The target was the transcriptional repressor RcnR from Citrobacter koseri: MSHTIRDKQKLKARASKIQGQVVALKKMLDEPHECAAVLQQIAAIRGAVNGLMREVIKGHLTEHIVHQSDEVKREDDLEVILKVLDSYIK

The starting binder was a nanobody (VHH) of 118 residues: EVQLVESGGGLVQPGGSLTLSCAASGFTSSVDLTAWYRQAPGKKRELVAGIVIEDLTFYMDSVKGRFTISRDNAKNSVYLQMNSLRAEDTAVYYCAAIKAGDGIERYWGQGTLVTVSS

The two are predicted to dock like this:
């Protein structure tokens, strides 16, 4: 996270949304006959985590690829990013 | 056999538009990056734009706002819509695909020439 203060605040806002969703999930578990709602909430949390990851990836691409003027470093950094993505998203 | 085939290059006037296509075949699994590179006369090949995974697009600053990369999974094709073309966009455009398994596998097309001239 080496971008502007606005970028960091954006990522923290997404993290806070996920925190609220987890808190809501804990409250739902106090009502065991709402299994479908619990599953839907878990899916929403998964989507929000994926959204956070996409924003982090986008920032990394911007800093190390788009704004990198050295072609060799750009290609090296691209390979690193792709290996990380292959390990964690696929 | 893995193949990438570019098409859509040609001669166009400044301010004009072209759409490049990259048809992919022979891949047994999804790629991590599909990207367009270009090589202008006397210059090294440079990255232009890419799609990471399925839908994360990025553009180099020289083309941002003028070029749009997109994908049609049904046709196994990636497109580069080039608008507001300038003389400095003249280059051979290459489609590339990268898979990052145990190592980096890079696949290249043959290239398609784009000439922007009055």
């Amino acid at each position: 996270m080496s971008h502007t203060i606005r970028d960091k605040q954006k990522l923290k806002a997404r993290a806070s949304k996920i925190q609220g969703q987890v808190v809501a999930l804990k409250k739902m578990l106090d009502e065991p006959h709402e299994c479908a709602a619990v599953l839907q909430q878990i899916a929403a949390i998964r989507g929000a985590v994926n959204g956070l990851m996409r924003e982090v990836i986008k920032g990394h691409l911007t800093e190390h690829i788009v704004h990198q003027s050295d072609e060799v470093k750009r290609e090296d950094d691209l390979e690193v990013i792709l290996k990380v993505l292959d390990s964690y998203i696929k | 056999e893995v193949q990438l085939v570019e098409s859509g290059g040609g001669l166009v006037q400044p301010g004009g538009s072209l759409t490049l296509s990259c048809a992919a075949s022979g891949f047994t699994s999804s790629v991590d990056l599909t990207a367009w590179y270009r090589q202008a006369p006397g210059k090294k090949r440079e990255l232009v734009a890419g799609i990471v995974i399925e839908d994360l697009t990025f553009y180099m600053d020289s083309v941002k706002g003028r070029f749009t990369i997109s994908r049609d999974n049904a046709k196994n094709s990636v497109y580069l819509q080039m608008n507001s073309l300038r003389a400095e966009d003249t280059a051979v455009y290459y489609c590339a695909a990268i898979k990052a398994g145990d190592g980096i596998e890079r696949y290249w097309g043959q290239g398609t020439l784009v000439t922007v001239s009055s």

The site lay on the target's helices, between N50 and I89. It offered nonpolar side chains, including M53, I57, L61, I65, V66, L78, L82, L85 and I89, interspersed with basic R54, K58 and K83 and acidic E75, E79 and D86. Numbering is sequential along each chain and follows no antibody scheme. None of these binders was made or tested; all structures and outcomes were computed.

## Candidate 1: changes in all three loops

This candidate combined L33F in CDR1, I53H and L56W in CDR2, and G101K in CDR3. The starting design had no reliable placement on RcnR, so the old residues had no assignable contacts. Predicted binding was about the same, and the start remained the running best. Three added rings and a positive charge left the placement unresolved.

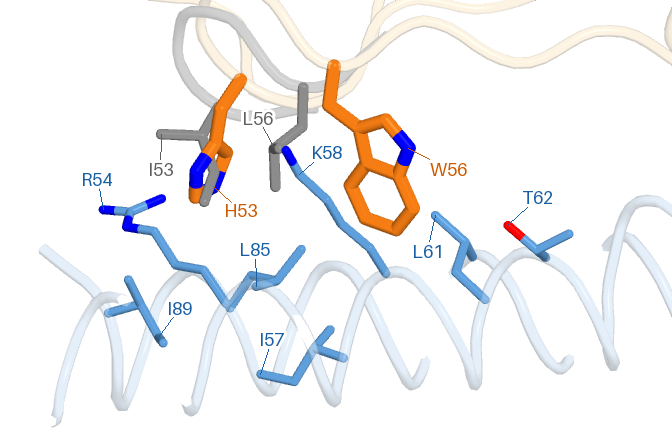
Binder changes L56W and I53H are shown with old side chains in gray, new ones in orange, and target residues including I57, K58, L85 and I89 in blue. Here and below, any dashes link polar atoms that lie close in one sampled model; the text goes by what most predictions agree on, which may be fewer bonds.

## Candidate 2: a shorter side chain at 56

L56V shortened a CDR2 leucine whose partners were still unknown. The candidate was predicted to bind worse and was dropped. With neither version dependably positioned, contacts could not explain the loss.

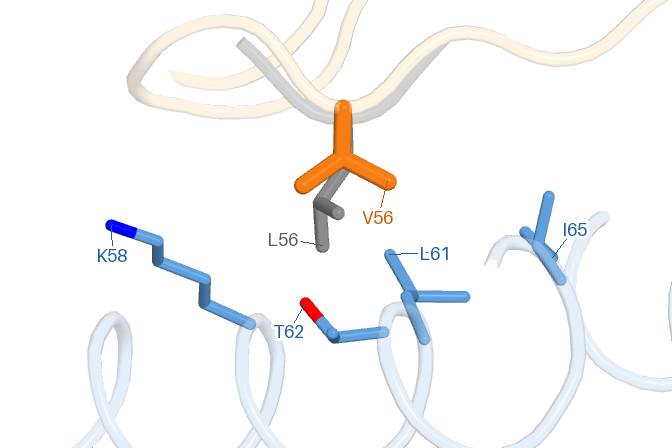
L56V is shown near target K58, L61, T62 and I65, with the old binder laid onto the new pose.

## Candidate 3: aromatics in CDR1 and CDR2

V31Y and D32Y in CDR1 and V52W in CDR2 replaced smaller residues that had no established contacts. Predicted affinity was lower, so the start was retained. The added bulk produced no convincing complex, and no single change could be blamed.

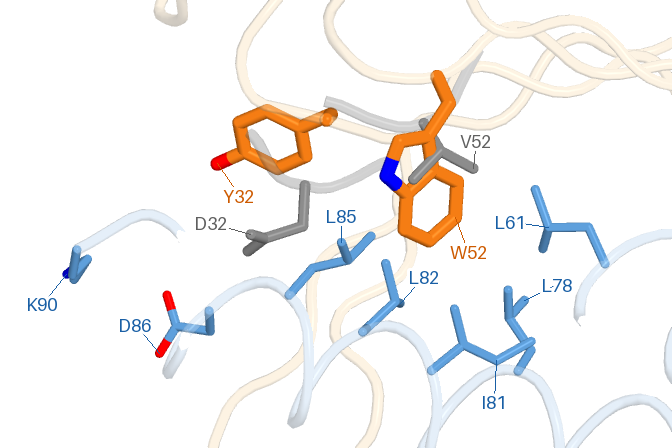
V52W and D32Y are shown with target residues including L61, L78, L82, L85 and D86.

## Candidate 4: the end of CDR2

Y59V exchanged a tyrosine, also without assignable contacts, for a small branched side chain. It came out ahead in the prediction and became the running best.

The nanobody now had a credible pose, yet its V59 only grazed target V66. So slight a contact hardly explained the gain. Removing the tyrosine may have helped indirectly, by letting neighbouring CDR2 residues settle against the target.

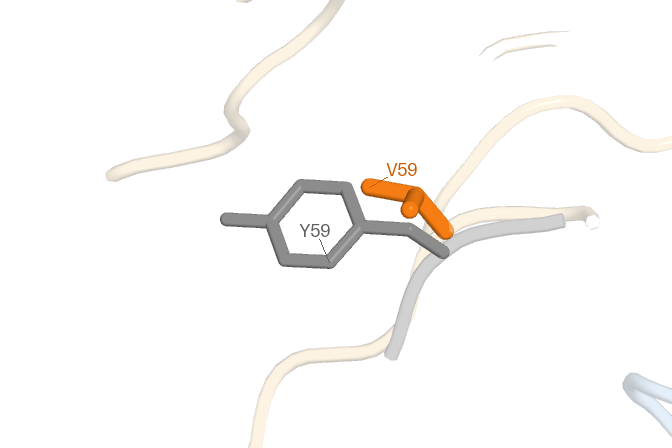
Y59V is shown, with no target residue close enough to be drawn.

## Candidate 5: position 56 alongside V59

L56V was made again, now with Y59V in place and the CDR2 leucine resting against target I57 and K58. The prediction put this candidate behind, and the leucine stayed. The pose became uncertain, possibly because the shorter valine gave up packing that this version of the interface depended on.

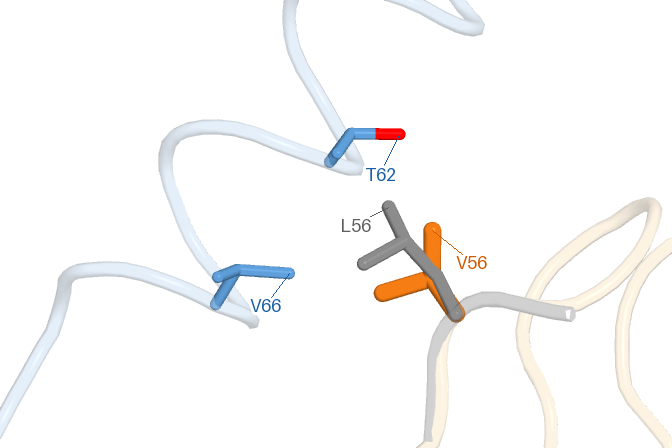
L56V is shown near target T62 and V66, with the old binder superimposed on the new pose.

## Candidate 6: nonpolar changes in CDR2 and CDR3

I53P, E54L and L56V in CDR2 came with A100V in CDR3. Binder I53 had touched target L85 and I89, while binder E54 had no steady partner. L56 had lain against target I57 and K58, and A100 against target L82 and K83.

This combination was predicted to bind worse and was not kept. No trustworthy pose emerged. L56V had already been unfavorable alone in this background, so the result said little about the other three changes.

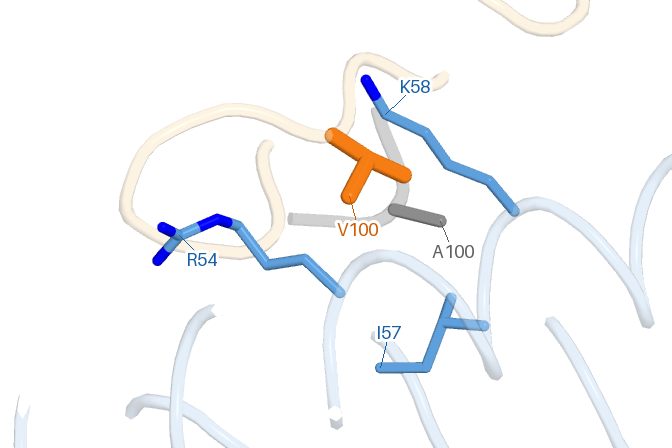
A100V is shown with target R54, I57 and K58, with the old binder laid onto the new pose.

## Candidate 7: three valines and a tyrosine

The changes were D32V in CDR1, L56V in CDR2, and I98Y and I104V in CDR3. Binder D32 had touched target L82 and D86, placing two negative charges close together. L56 had contacted target I57 and K58, I98 target L82, and I104 target E79 and K83. Predicted affinity was slightly higher, and all four changes joined Y59V in the running best.

V32 kept the same partners without the charge repulsion. V56 added target R54, Y98 reached target L78, and V104 added target L82. Elsewhere, binder V52 met target L85, and binder E54 met target M53 and R54. In exchange, binder D55 lost its salt bridge to target R54, binder Y37 left target E75, and binder A100 left target L82.

Since L56V alone had been unfavorable, the other three changes apparently compensated for it. Relief of repulsion and the tyrosine's longer reach were both plausible contributors, but neither was isolated.

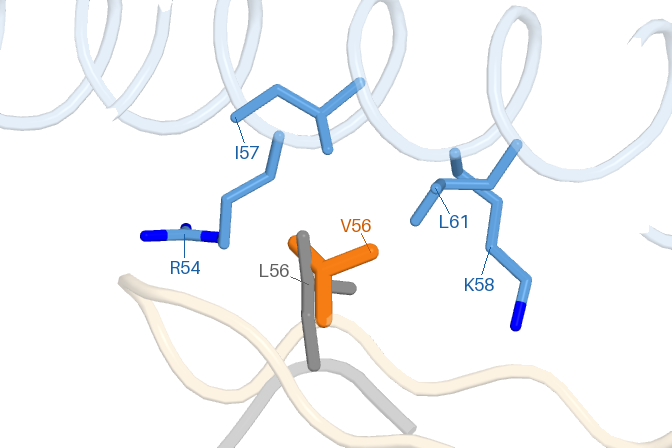
L56V is shown with target R54, I57, K58 and L61.

## Candidate 8: two acidic residues and position 56

E54F and V56I in CDR2 accompanied D102G in CDR3. Binder E54 had packed against target M53 and R54, forming a salt bridge with the latter. V56 had touched target R54, I57 and K58, and D102 had only brushed target K83. The candidate came out about level in the prediction, and the running best stood.

F54 traded the salt bridge for a backbone hydrogen bond to target R54 and contact with target Y88. I56 kept the valine's partners, and G102 had no steady contact. Binder V52 lost target L61, and binder R106 lost its salt bridge to target E75. Gains and losses may have cancelled.

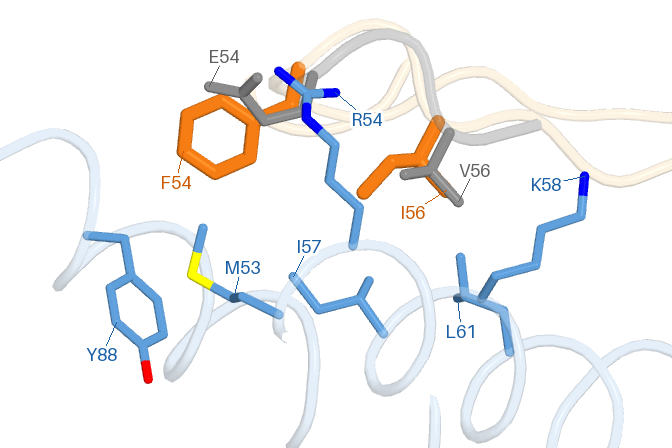
V56I and E54F are shown with target M53, R54, I57, K58, L61 and Y88.

## Candidate 9: positions 33, 53, 56 and 103

This candidate carried L33I in CDR1, I53Y and V56E in CDR2, and G103W in CDR3. L33 had packed against target L78 and L82, I53 against target I57, L85 and I89, and V56 against target R54, I57 and K58. G103 had skimmed target K83.

Predicted affinity was far lower, and the changes were discarded. The model no longer placed the binder reliably. The large rings may have crowded the interface, and glutamate may have suited target I57 poorly despite the basic residues nearby.

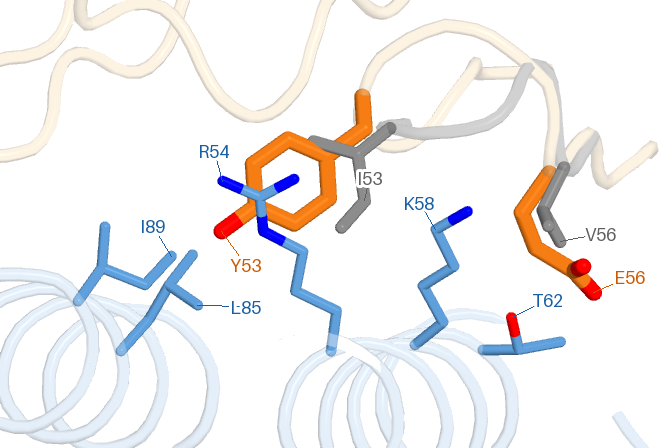
I53Y and V56E are shown with target R54, K58, T62, L85 and I89, with the old binder overlaid on the new pose.

## Candidate 10: aromatic and polar changes

S29Y in CDR1 and I53F in CDR2 were combined with D102Q and V104D in CDR3. S29 and D102 had made only glancing contact with target I89 and K83, respectively. I53 had sat against target I57, L85 and I89, and V104 against target E79, L82 and K83.

The candidate fell far behind in the prediction and was dropped. Its pose was too uncertain to read. D104 may have been repelled by target E79, and a ring at binder position 53 may again have been too large, though neither change was tried alone.

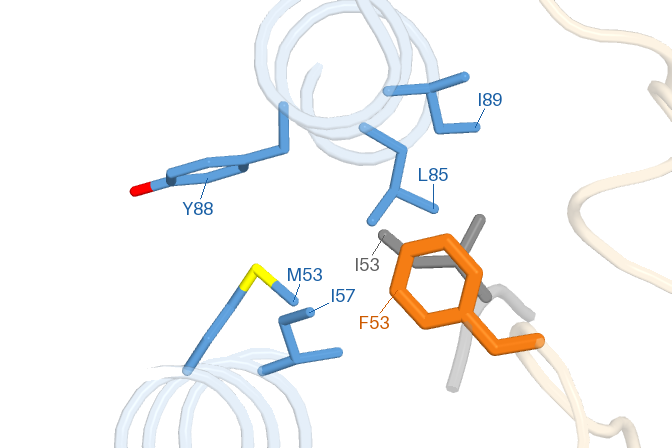
I53F is shown with target M53, I57, L85, Y88 and I89.

## Candidate 11: an amide at 100

A100N replaced a CDR3 alanine that had touched target D86. It was predicted to bind worse, so the alanine stayed. No dependable contacts remained to inspect. One possibility was that the amide had to shed water without finding good hydrogen bonds in return.

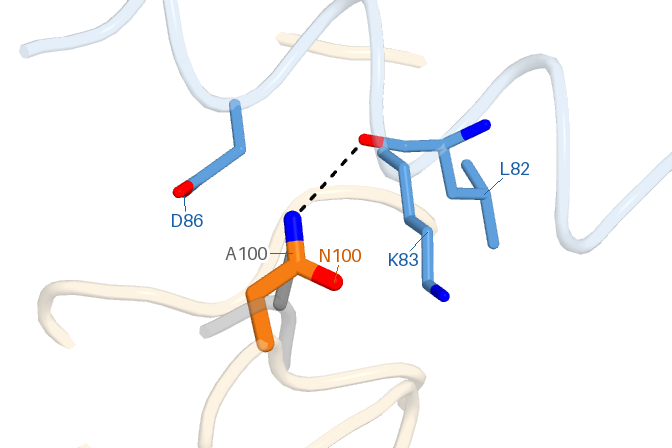
A100N is shown with target L82, K83 and D86.

## Candidate 12: one change per loop

L33V, E54Q and G101K altered CDR1, CDR2 and CDR3, respectively. L33 had contacted target L78 and L82. Binder E54 had touched target M53 and paired with target R54, while G101 had scarcely reached target D86.

This candidate was predicted to bind far worse, leaving the running best unchanged. Its placement was unresolved. Shortening L33 could have loosened packing against the two leucines, and glutamine could not keep the salt bridge. Candidate 8 had lost that bridge without a net penalty, however, so it was unlikely to be the whole explanation.

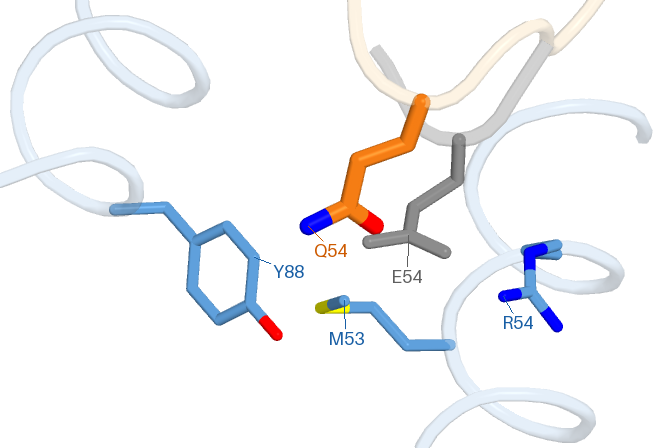
E54Q is shown with target M53, R54 and Y88.

## Candidate 13: positions 53, 54 and 100

I53P and E54L in CDR2 came with A100V in CDR3. I53 had touched target I57, L85 and I89, binder E54 had met target M53 and formed a salt bridge with target R54, and A100 had contacted target D86. Predicted affinity was far higher, and this became the running best.

P53 kept target L85 and I89 but gave up I57. L54 packed against target M53 and R54, with a backbone hydrogen bond to R54 in place of the salt bridge. V100 touched target K83 as well as D86, while binder V104 lost target L82. Proline may have stiffened CDR2 in a useful shape while leucine and valine improved nonpolar packing, but their shares could not be separated.

Candidate 6 had contained these same changes and differed from this design only in lacking D32V, I98Y and I104V. Their value therefore appeared to depend on the surrounding loops.

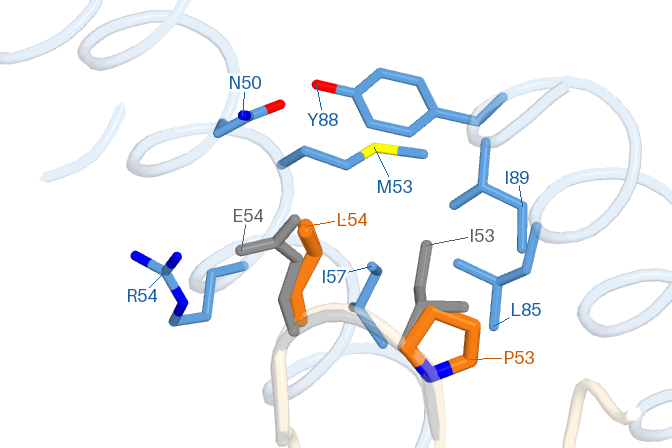
E54L and I53P are shown with target residues including M53, R54, I57, L85 and I89.

## Candidate 14: a positive charge at 32

V32K replaced the CDR1 valine that had lain against target L82 and D86. Predicted binding was essentially unchanged, and the valine was kept.

K32 retained both contacts, formed a salt bridge with target D86 and hydrogen bonded to the backbone of target I89. Binder Y37 gained a hydrogen bond to target E75, and binder L54 reached target Y88 and I89. However, P53 lost target I89 and Y98 lost target L78. Those losses, and the cost of removing water from lysine, may have offset the new bonds.

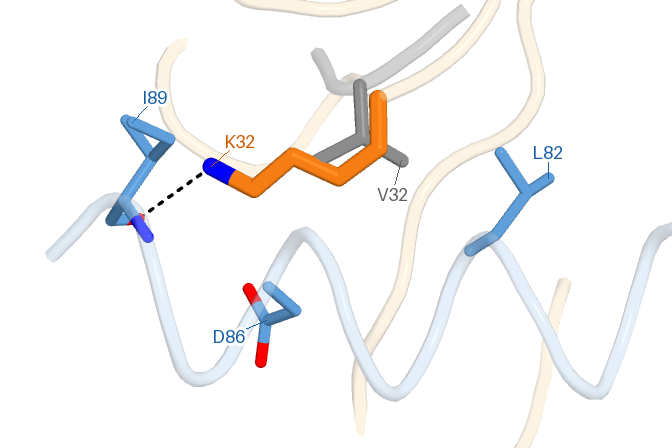
V32K is shown with target L82, D86 and I89.

## The overall best and what RcnR favored

Candidate 13 was the overall best, carrying D32V, I53P, E54L, L56V, Y59V, I98Y, A100V and I104V: EVQLVESGGGLVQPGGSLTLSCAASGFTSSVVLTAWYRQAPGKKRELVAGIVPLDVTFVMDSVKGRFTISRDNAKNSVYLQMNSLRAEDTAVYYCAAYKVGDGVERYWGQGTLVTVSS

It was predicted to bind far better than the start, with moderate confidence in the modelled interface.

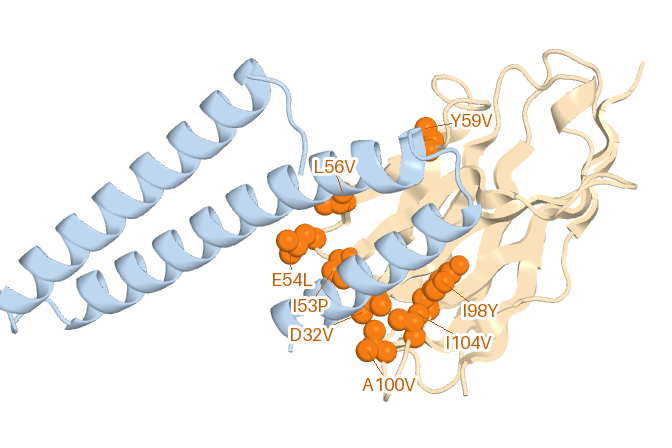
The whole final complex is shown with the target in pale blue, the binder in pale orange, and side chains that differ from the start as orange spheres.

The predictions favored a largely nonpolar binder face. Binder V32, L33 and Y98 gathered around target L82, with the latter two also covering L78. In CDR2, V52 and P53 met target L85, L54 covered target M53 and R54, and V56 lay against target R54, I57 and K58. Binder F58 packed against target L61, I65 and V66, joined at V66 by framework M60. In CDR3, V100 and V104 flanked target K83, and R106 paired with target E75.

The favored side chains were mostly compact or aliphatic: valine at binder positions 59, 100 and 104, proline at 53, and leucine at 33 and 54, with tyrosine at 98. Position 32 accepted valine or lysine about equally, and valine at 56 was favorable only in combination with other changes. The predictions argued against asparagine at 100 and, less directly because the changes came in groups, against large aromatics at 53, acidic residues at 56 or 104, and valine or isoleucine at 33.